# Designing a nanobody against YbeY

The target is the rRNA maturation RNase YbeY from the Parcubacteria group.

Target sequence: MSVGRRQAAKKNEQRTRKFEKLAQEILRMRGRRRTHVHVFLVGNQMLRDMKRKFLKKDARVVDVLAFEEPKNFPHPEEKEKCIGELYLNAAVVRKEPQHAVSLFIHGLLHLLGYRHGRPGDARVMTRQEGRLARTVFASRRMRPVIRAITER

Starting nanobody, numbered sequentially along the chain: QVQLVESGGGLVQAGGSLRLSCAVSGRISPADIIGWFRQAPGKEREFVATIRWIDGSTLYADSVKGRFTISRDTAKNMVFLQMNSLKIEDTALYYCAVLQYYDDDDIGYADAYNYWGQGTQVTVSS

Predicted structure:
Amino acid sequence: MSVGRRQAAKKNEQRTRKFEKLAQEILRMRGRRRTHVHVFLVGNQMLRDMKRKFLKKDARVVDVLAFEEPKNFPHPEEKEKCIGELYLNAAVVRKEPQHAVSLFIHGLLHLLGYRHGRPGDARVMTRQEGRLARTVFASRRMRPVIRAITER
Amino acid sequence: QVQLVESGGGLVQAGGSLRLSCAVSGRISPADIIGWFRQAPGKEREFVATIRWIDGSTLYADSVKGRFTISRDTAKNMVFLQMNSLKIEDTALYYCAVLQYYDDDDIGYADAYNYWGQGTQVTVSS
């Protein structure tokens, strides 16, 4: 059992690095050079608790959270500016990796498009998510990165 | 990347107390779980206690409940293990560890933890 658990933990960290690579490619595509995001995979209970504590929202099913980095706080230890953090549901990433890519794009769109204001109209976010997803899936550069996330 | 340095171990008589410290450096997330594990000679590492960075909520192994207290200082990026009523069976190398990438079921399992300190020895004598 301990060998199997160790393998699962290594897979989660590897998946996280793959999402960070996908983020980097999307940021470049969107003209956001020299930026990055941090990606985390965490459990359901932690996501609910983070949503309740930091977003003051109903704690129903939560599959992705996004937190902006403060604009005026430099990170001199980092070569590139971090624009925020994305927290994905580890179970969704494992069980439904195609859906996880969609959730990831939704979260990244939130960081890119709504960092100054309140969350926008759900319809607006869905269309921007769909547009970004179509652009990402059509990209020859993105396809190997997405494949690495979604293939078993 | 996270680095961990334990301190505070030593030799103590049964019934005595020790306080272990873990200095955590690097990027800490509210979602991070920080734990203490221990390994006695010839045995596998075992879970002792965890604390969630976000709210300080804790989980303890049955063998230490009521005797050990895990706590954190978010301003200093420190985690502590207060060990009271020490027993000879508590003799072990004590490790601090961080869990960053996890499902709900991973919290009590050493093999799931991503970063580890070097350990600090606790020896309880009669």

All structures and binding outcomes here are computed predictions, untested by experiment.

1. What happens with I to W's smaller cousin L, that is, I to L at position 54, in CDR2? By the model, this candidate is more likely to bind, and it replaces the starting design as the reference, which further changes build on. Like isoleucine, leucine rests against the target's M46, M50, K53 and F54 and makes a backbone hydrogen bond to K53, but it also reaches D49. Branching farther from the backbone may fit this largely hydrophobic helix face better.

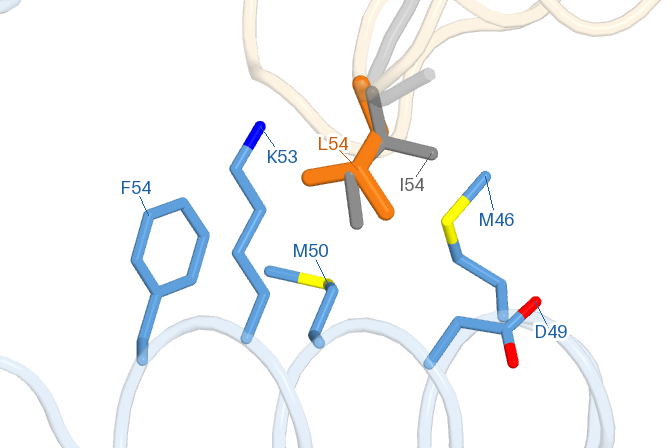
I to L at position 54, with the old side chain gray, the new one orange, and target residues M46, D49, M50, K53 and F54 blue. The close-ups each come from a single predicted structure, whose polar contacts are dashed; a bond that most other predictions lack is treated as absent in the text.

2. How does Y to W at position 102, in CDR3, fare? The model rates it less likely to bind, so tyrosine stays. Tryptophan keeps the backbone hydrogen bonds with target L41 and G43, still touches V42 and M46, and adds packing against G43. These contacts do not explain the decline.

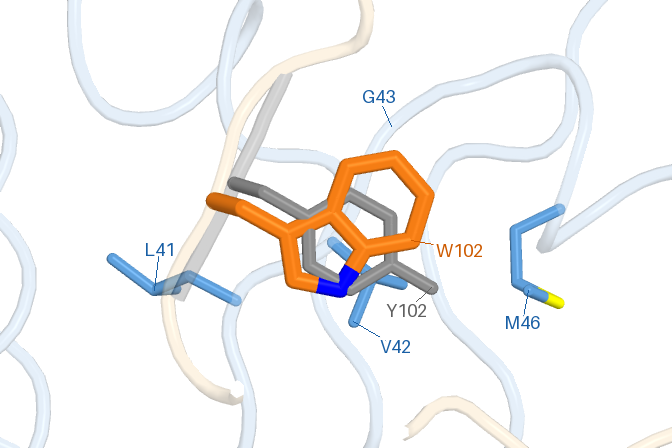
Y to W at position 102, beside target L41, V42, G43 and M46.

3. What about I to V at position 33, in CDR1, with Q to R at position 100, in CDR3? Binding is predicted to be more likely, and both changes enter the reference. Glutamine only grazes target L41 and V42, whereas arginine lies against F40, an aromatic partner that may suit its long, charged side chain. Valine gives up contact with target M46, as does the binder's Y102, while binder R27 and A112 gain contacts with target H75 and R5, respectively. Neither change can take the credit alone.

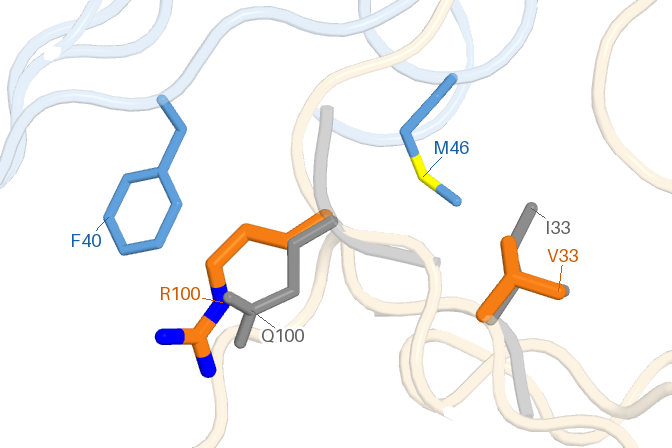
Q to R at position 100 and I to V at position 33, with target F40 and M46.

4. What comes of S to W at position 29, in CDR1, plus R to M at position 100? The candidate is about as likely to bind in the model, and the reference stands. Tryptophan trades serine's hydrogen bond to target Y87 for packing against H38 and E85, while still touching F40. Methionine loses arginine's contact with F40, and binder R27 lets go of target H38 and E78. Gains and losses may cancel.

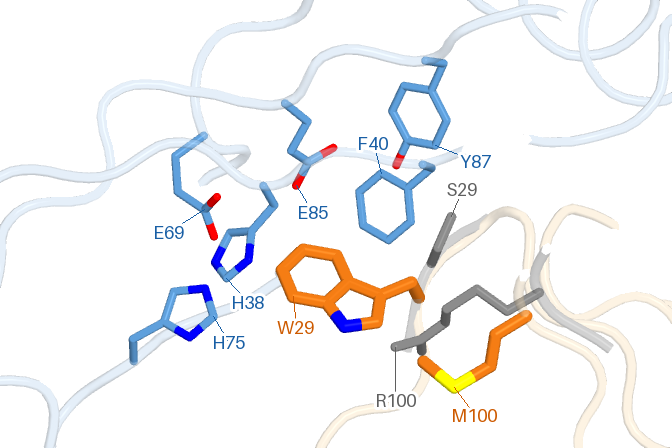
S to W at position 29 and R to M at position 100, near target H38, F40, E85 and Y87.

5. Where do I to Y at position 34, in CDR1, and N to L at position 114, in CDR3, lead? They give a candidate the model finds more likely to bind, and it becomes the reference. Asparagine merely brushes target A9 and E13, but leucine settles against A9, K10 and E13, plausibly using the nonpolar parts of this helix. Binder Y115 gains a hydrogen bond to target E13 and binder Y102 regains target M46, though binder D111 loses its salt bridge to target R6. Position 34 makes no lasting contact before or after, but could contribute indirectly.

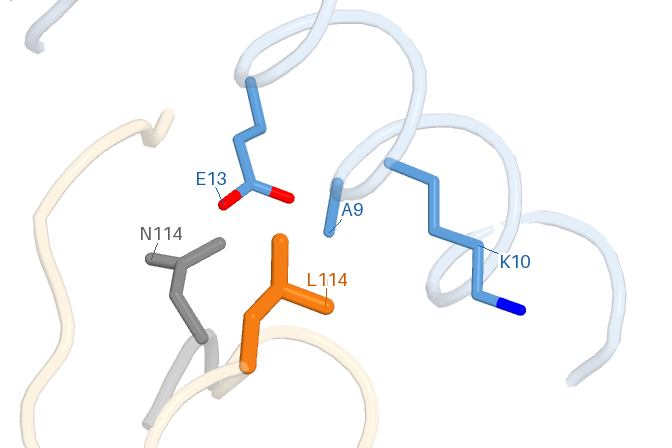
N to L at position 114, with target A9, K10 and E13.

6. What is the effect of R to F at position 100 with Y to H at position 102? Predicted binding becomes much less likely, and neither is kept. Phenylalanine loses target F40 and only skims L41 and V42. Histidine retains the backbone hydrogen bonds but comes away from target V42. Binder R27 also loses its salt bridges to target E69 and E85, so the disturbance seems to spread beyond CDR3.

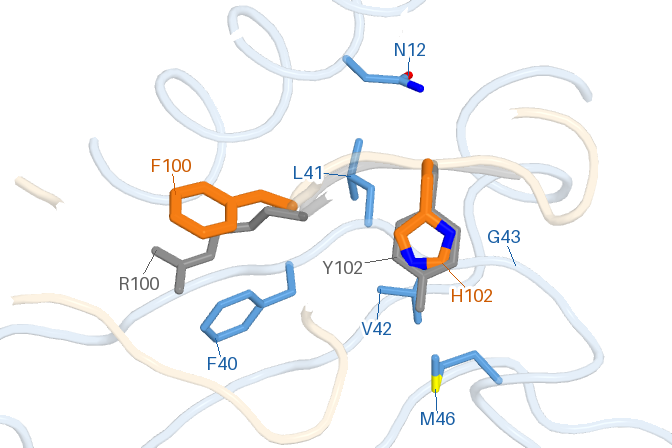
Y to H at position 102 and R to F at position 100, among target F40, L41, V42, G43 and M46.

7. How about R to A at position 100 and Y to G at position 109, both in CDR3? By the model, this pair is far less likely to bind, so the reference holds. Alanine loses arginine's contact with target F40, and glycine loses tyrosine's with target R5. Hydrogen bonds from binder Y101 to target R17 and from binder Y102 to target L41 also disappear. Removing these large side chains together may loosen the loop.

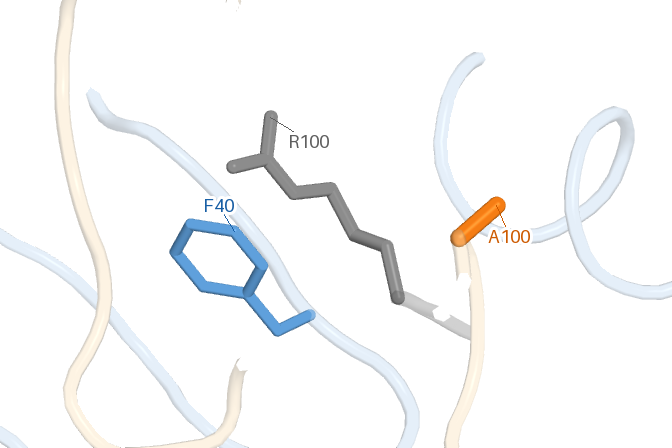
R to A at position 100, beside target F40.

8. What follows from L to A at position 54 with D to H at position 104, in CDR3? The model judges binding much less likely, and both are dropped. Of the helix face that leucine covers, alanine only grazes target K53. Aspartate hydrogen bonds to the backbone of target N44 and Q45, while histidine finds no stable contact. The lost hydrophobic cover, the lost hydrogen bonds or both could be responsible.

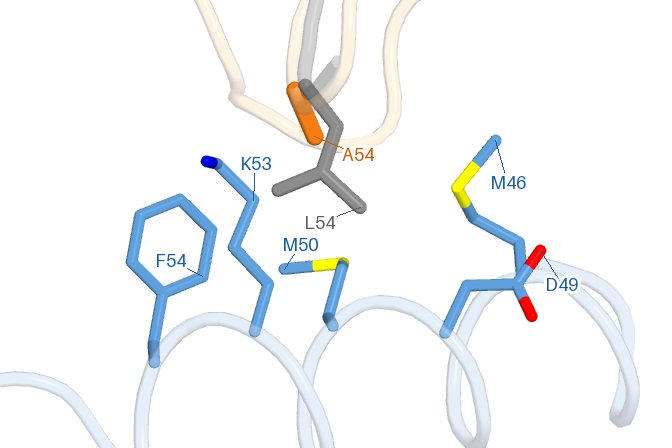
L to A at position 54, facing target M46, D49, M50, K53 and F54.

9. How do D to Y at position 105 and L to R at position 114, both in CDR3, compare? This candidate is predicted to be less likely to bind and is set aside. Tyrosine loses the backbone hydrogen bond to target R5. Arginine forms a salt bridge with target E13 but gives up leucine's packing along that helix. The new charge pair apparently does not cover the losses.

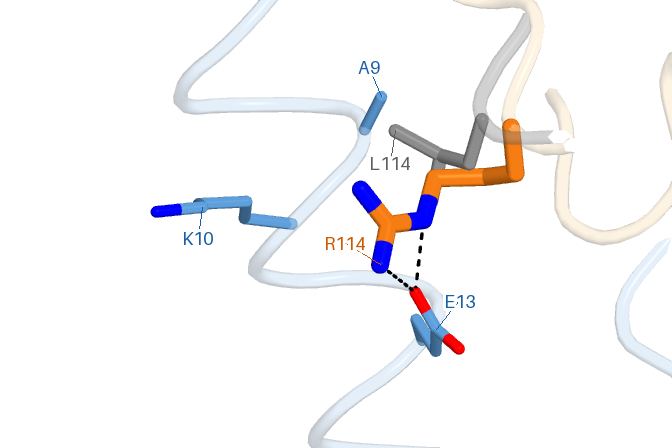
L to R at position 114, near target A9, K10 and E13.

10. What happens with R to H at position 27 and S to L at position 29, both in CDR1? Binding is less likely according to the model, and the reference is unchanged. Arginine forms salt bridges with target E69, E78 and E85, whereas the shorter, mostly neutral histidine hardly reaches E85. Leucine still meets target F40 but lacks the hydroxyl that bonds to Y87. Since the candidate with W29 tolerates losing that bond, position 27 is the likelier cause.

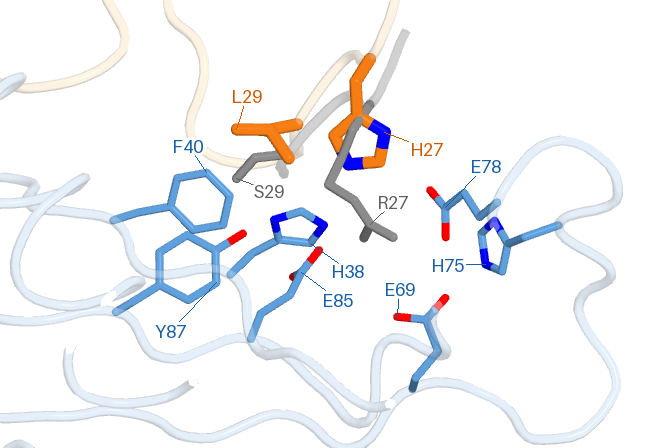
R to H at position 27 and S to L at position 29, with target F40, E69, E78, E85 and Y87.

11. What about G to L at position 26 with V to I at position 33, both in CDR1? The modelled chance of binding stays about level, and neither is adopted. Position 26 has no steady contact either way, and isoleucine restores the contact with target M46. This hints that R100 matters more than V33 in candidate 3.

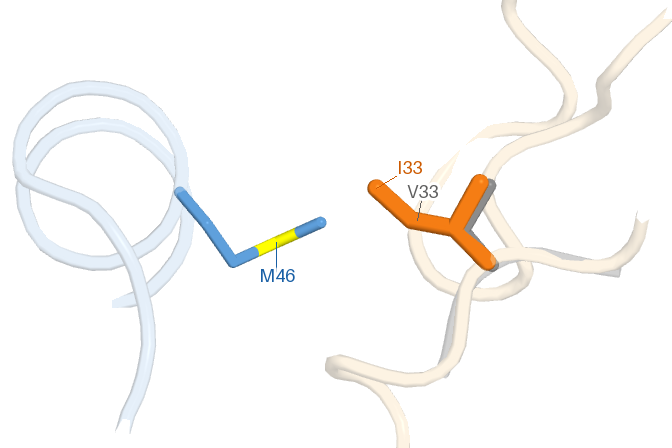
V to I at position 33, beside target M46.

12. How does P to L at position 30, in CDR1, fare? The model finds it about as likely to bind, so proline remains. Both residues lean on target F54, which suggests that a nonpolar side chain can serve here without proline's ring.

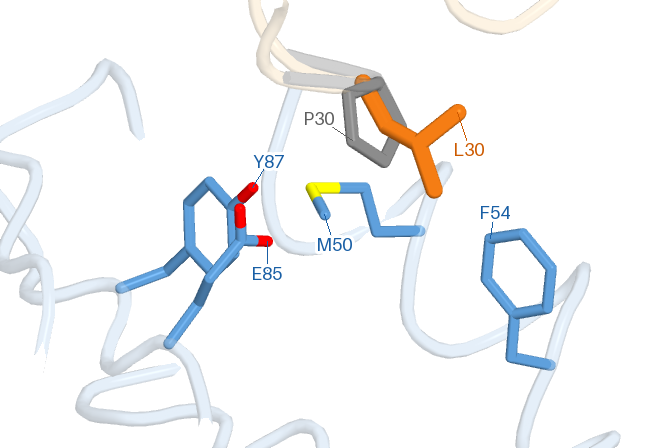
P to L at position 30, with target M50, F54, E85 and Y87.

13. What does L to F at position 114 do? It makes binding less likely in the model, and leucine is retained. Phenylalanine touches target E13 but loses A9 and K10, and binder Y115 loses its hydrogen bond to E13. Although binder D111 recovers its salt bridge with target R6, the rigid ring seems a poorer fit for this helix.

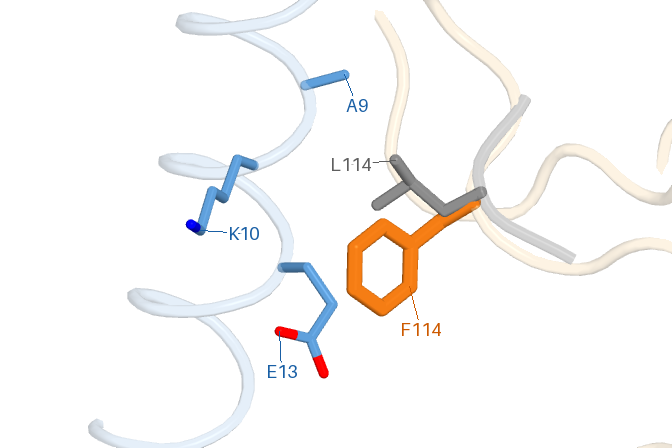
L to F at position 114, alongside target A9, K10 and E13.

14. What comes of D to E at position 103, in CDR3, with L to I at position 114? The predicted likelihood of binding is much the same, and the reference stays. Glutamate preserves the salt bridge with target R94 and adds contact with A90 and A91. Isoleucine holds target A9 and E13 but misses K10. Each change conserves its side chain's chemistry, which may explain the tolerance.

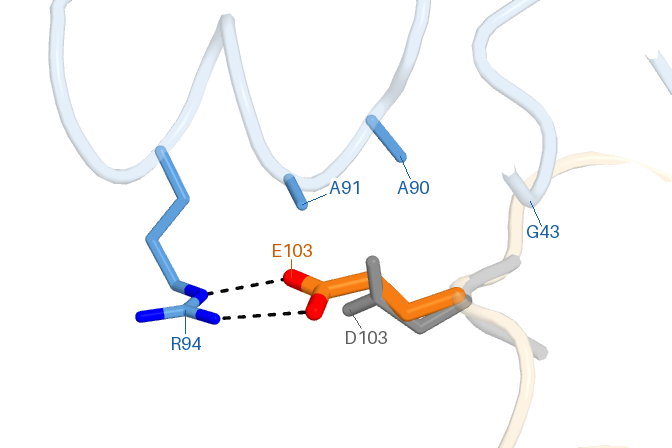
D to E at position 103, with target G43, A90, A91 and R94.

15. Where do I to T at position 28, in CDR1, and Y to H at position 109 lead? By the model, binding is about equally likely, and neither is carried forward. Threonine brushes target E85, where isoleucine makes no lasting contact. Histidine lies against target R5 as tyrosine does, so either ring may suffice.

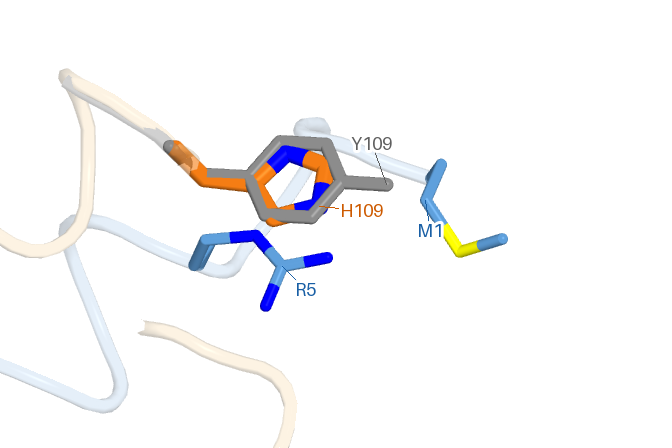
Y to H at position 109, near target M1 and R5.

The best design overall is candidate 5, which the model finds far more likely to bind than the start. It carries I to V at position 33, I to Y at position 34, I to L at position 54, Q to R at position 100 and N to L at position 114.

Final sequence: QVQLVESGGGLVQAGGSLRLSCAVSGRISPADVYGWFRQAPGKEREFVATIRWLDGSTLYADSVKGRFTISRDTAKNMVFLQMNSLKIEDTALYYCAVLRYYDDDDIGYADAYLYWGQGTQVTVSS

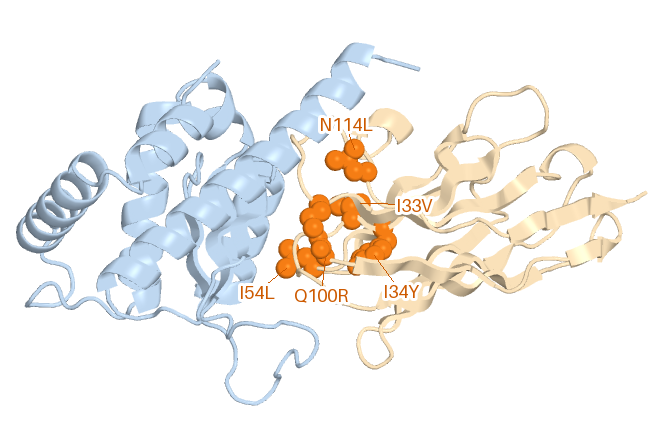
The final complex, with the target pale blue, the binder pale orange and the side chains that differ from the start as orange spheres.

For this target, the predictions favor aliphatic side chains against the helices: leucine at binder position 54 for the face from target M46 to F54, and leucine or perhaps isoleucine at 114 for the patch around target A9 and E13. Along the target's strand, they favor binder Y102, whose backbone pairs with target L41 and G43, and a long, flexible side chain at 100, with arginine reaching target F40 and methionine possibly tolerated.

Polar contacts complete the favored interface. Binder R27 faces the target's glutamate cluster, an acidic residue at binder position 103 pairs with target R94, and binder D104 bonds to the backbone of target N44 and Q45.

The predictions disfavor tryptophan at binder position 102 and phenylalanine at 114, each tested alone. Less certainly, because the changes come in pairs, they argue against very small residues at 54, 100 and 109, histidine at 27, 102 and 104, phenylalanine at 100 and arginine at 114.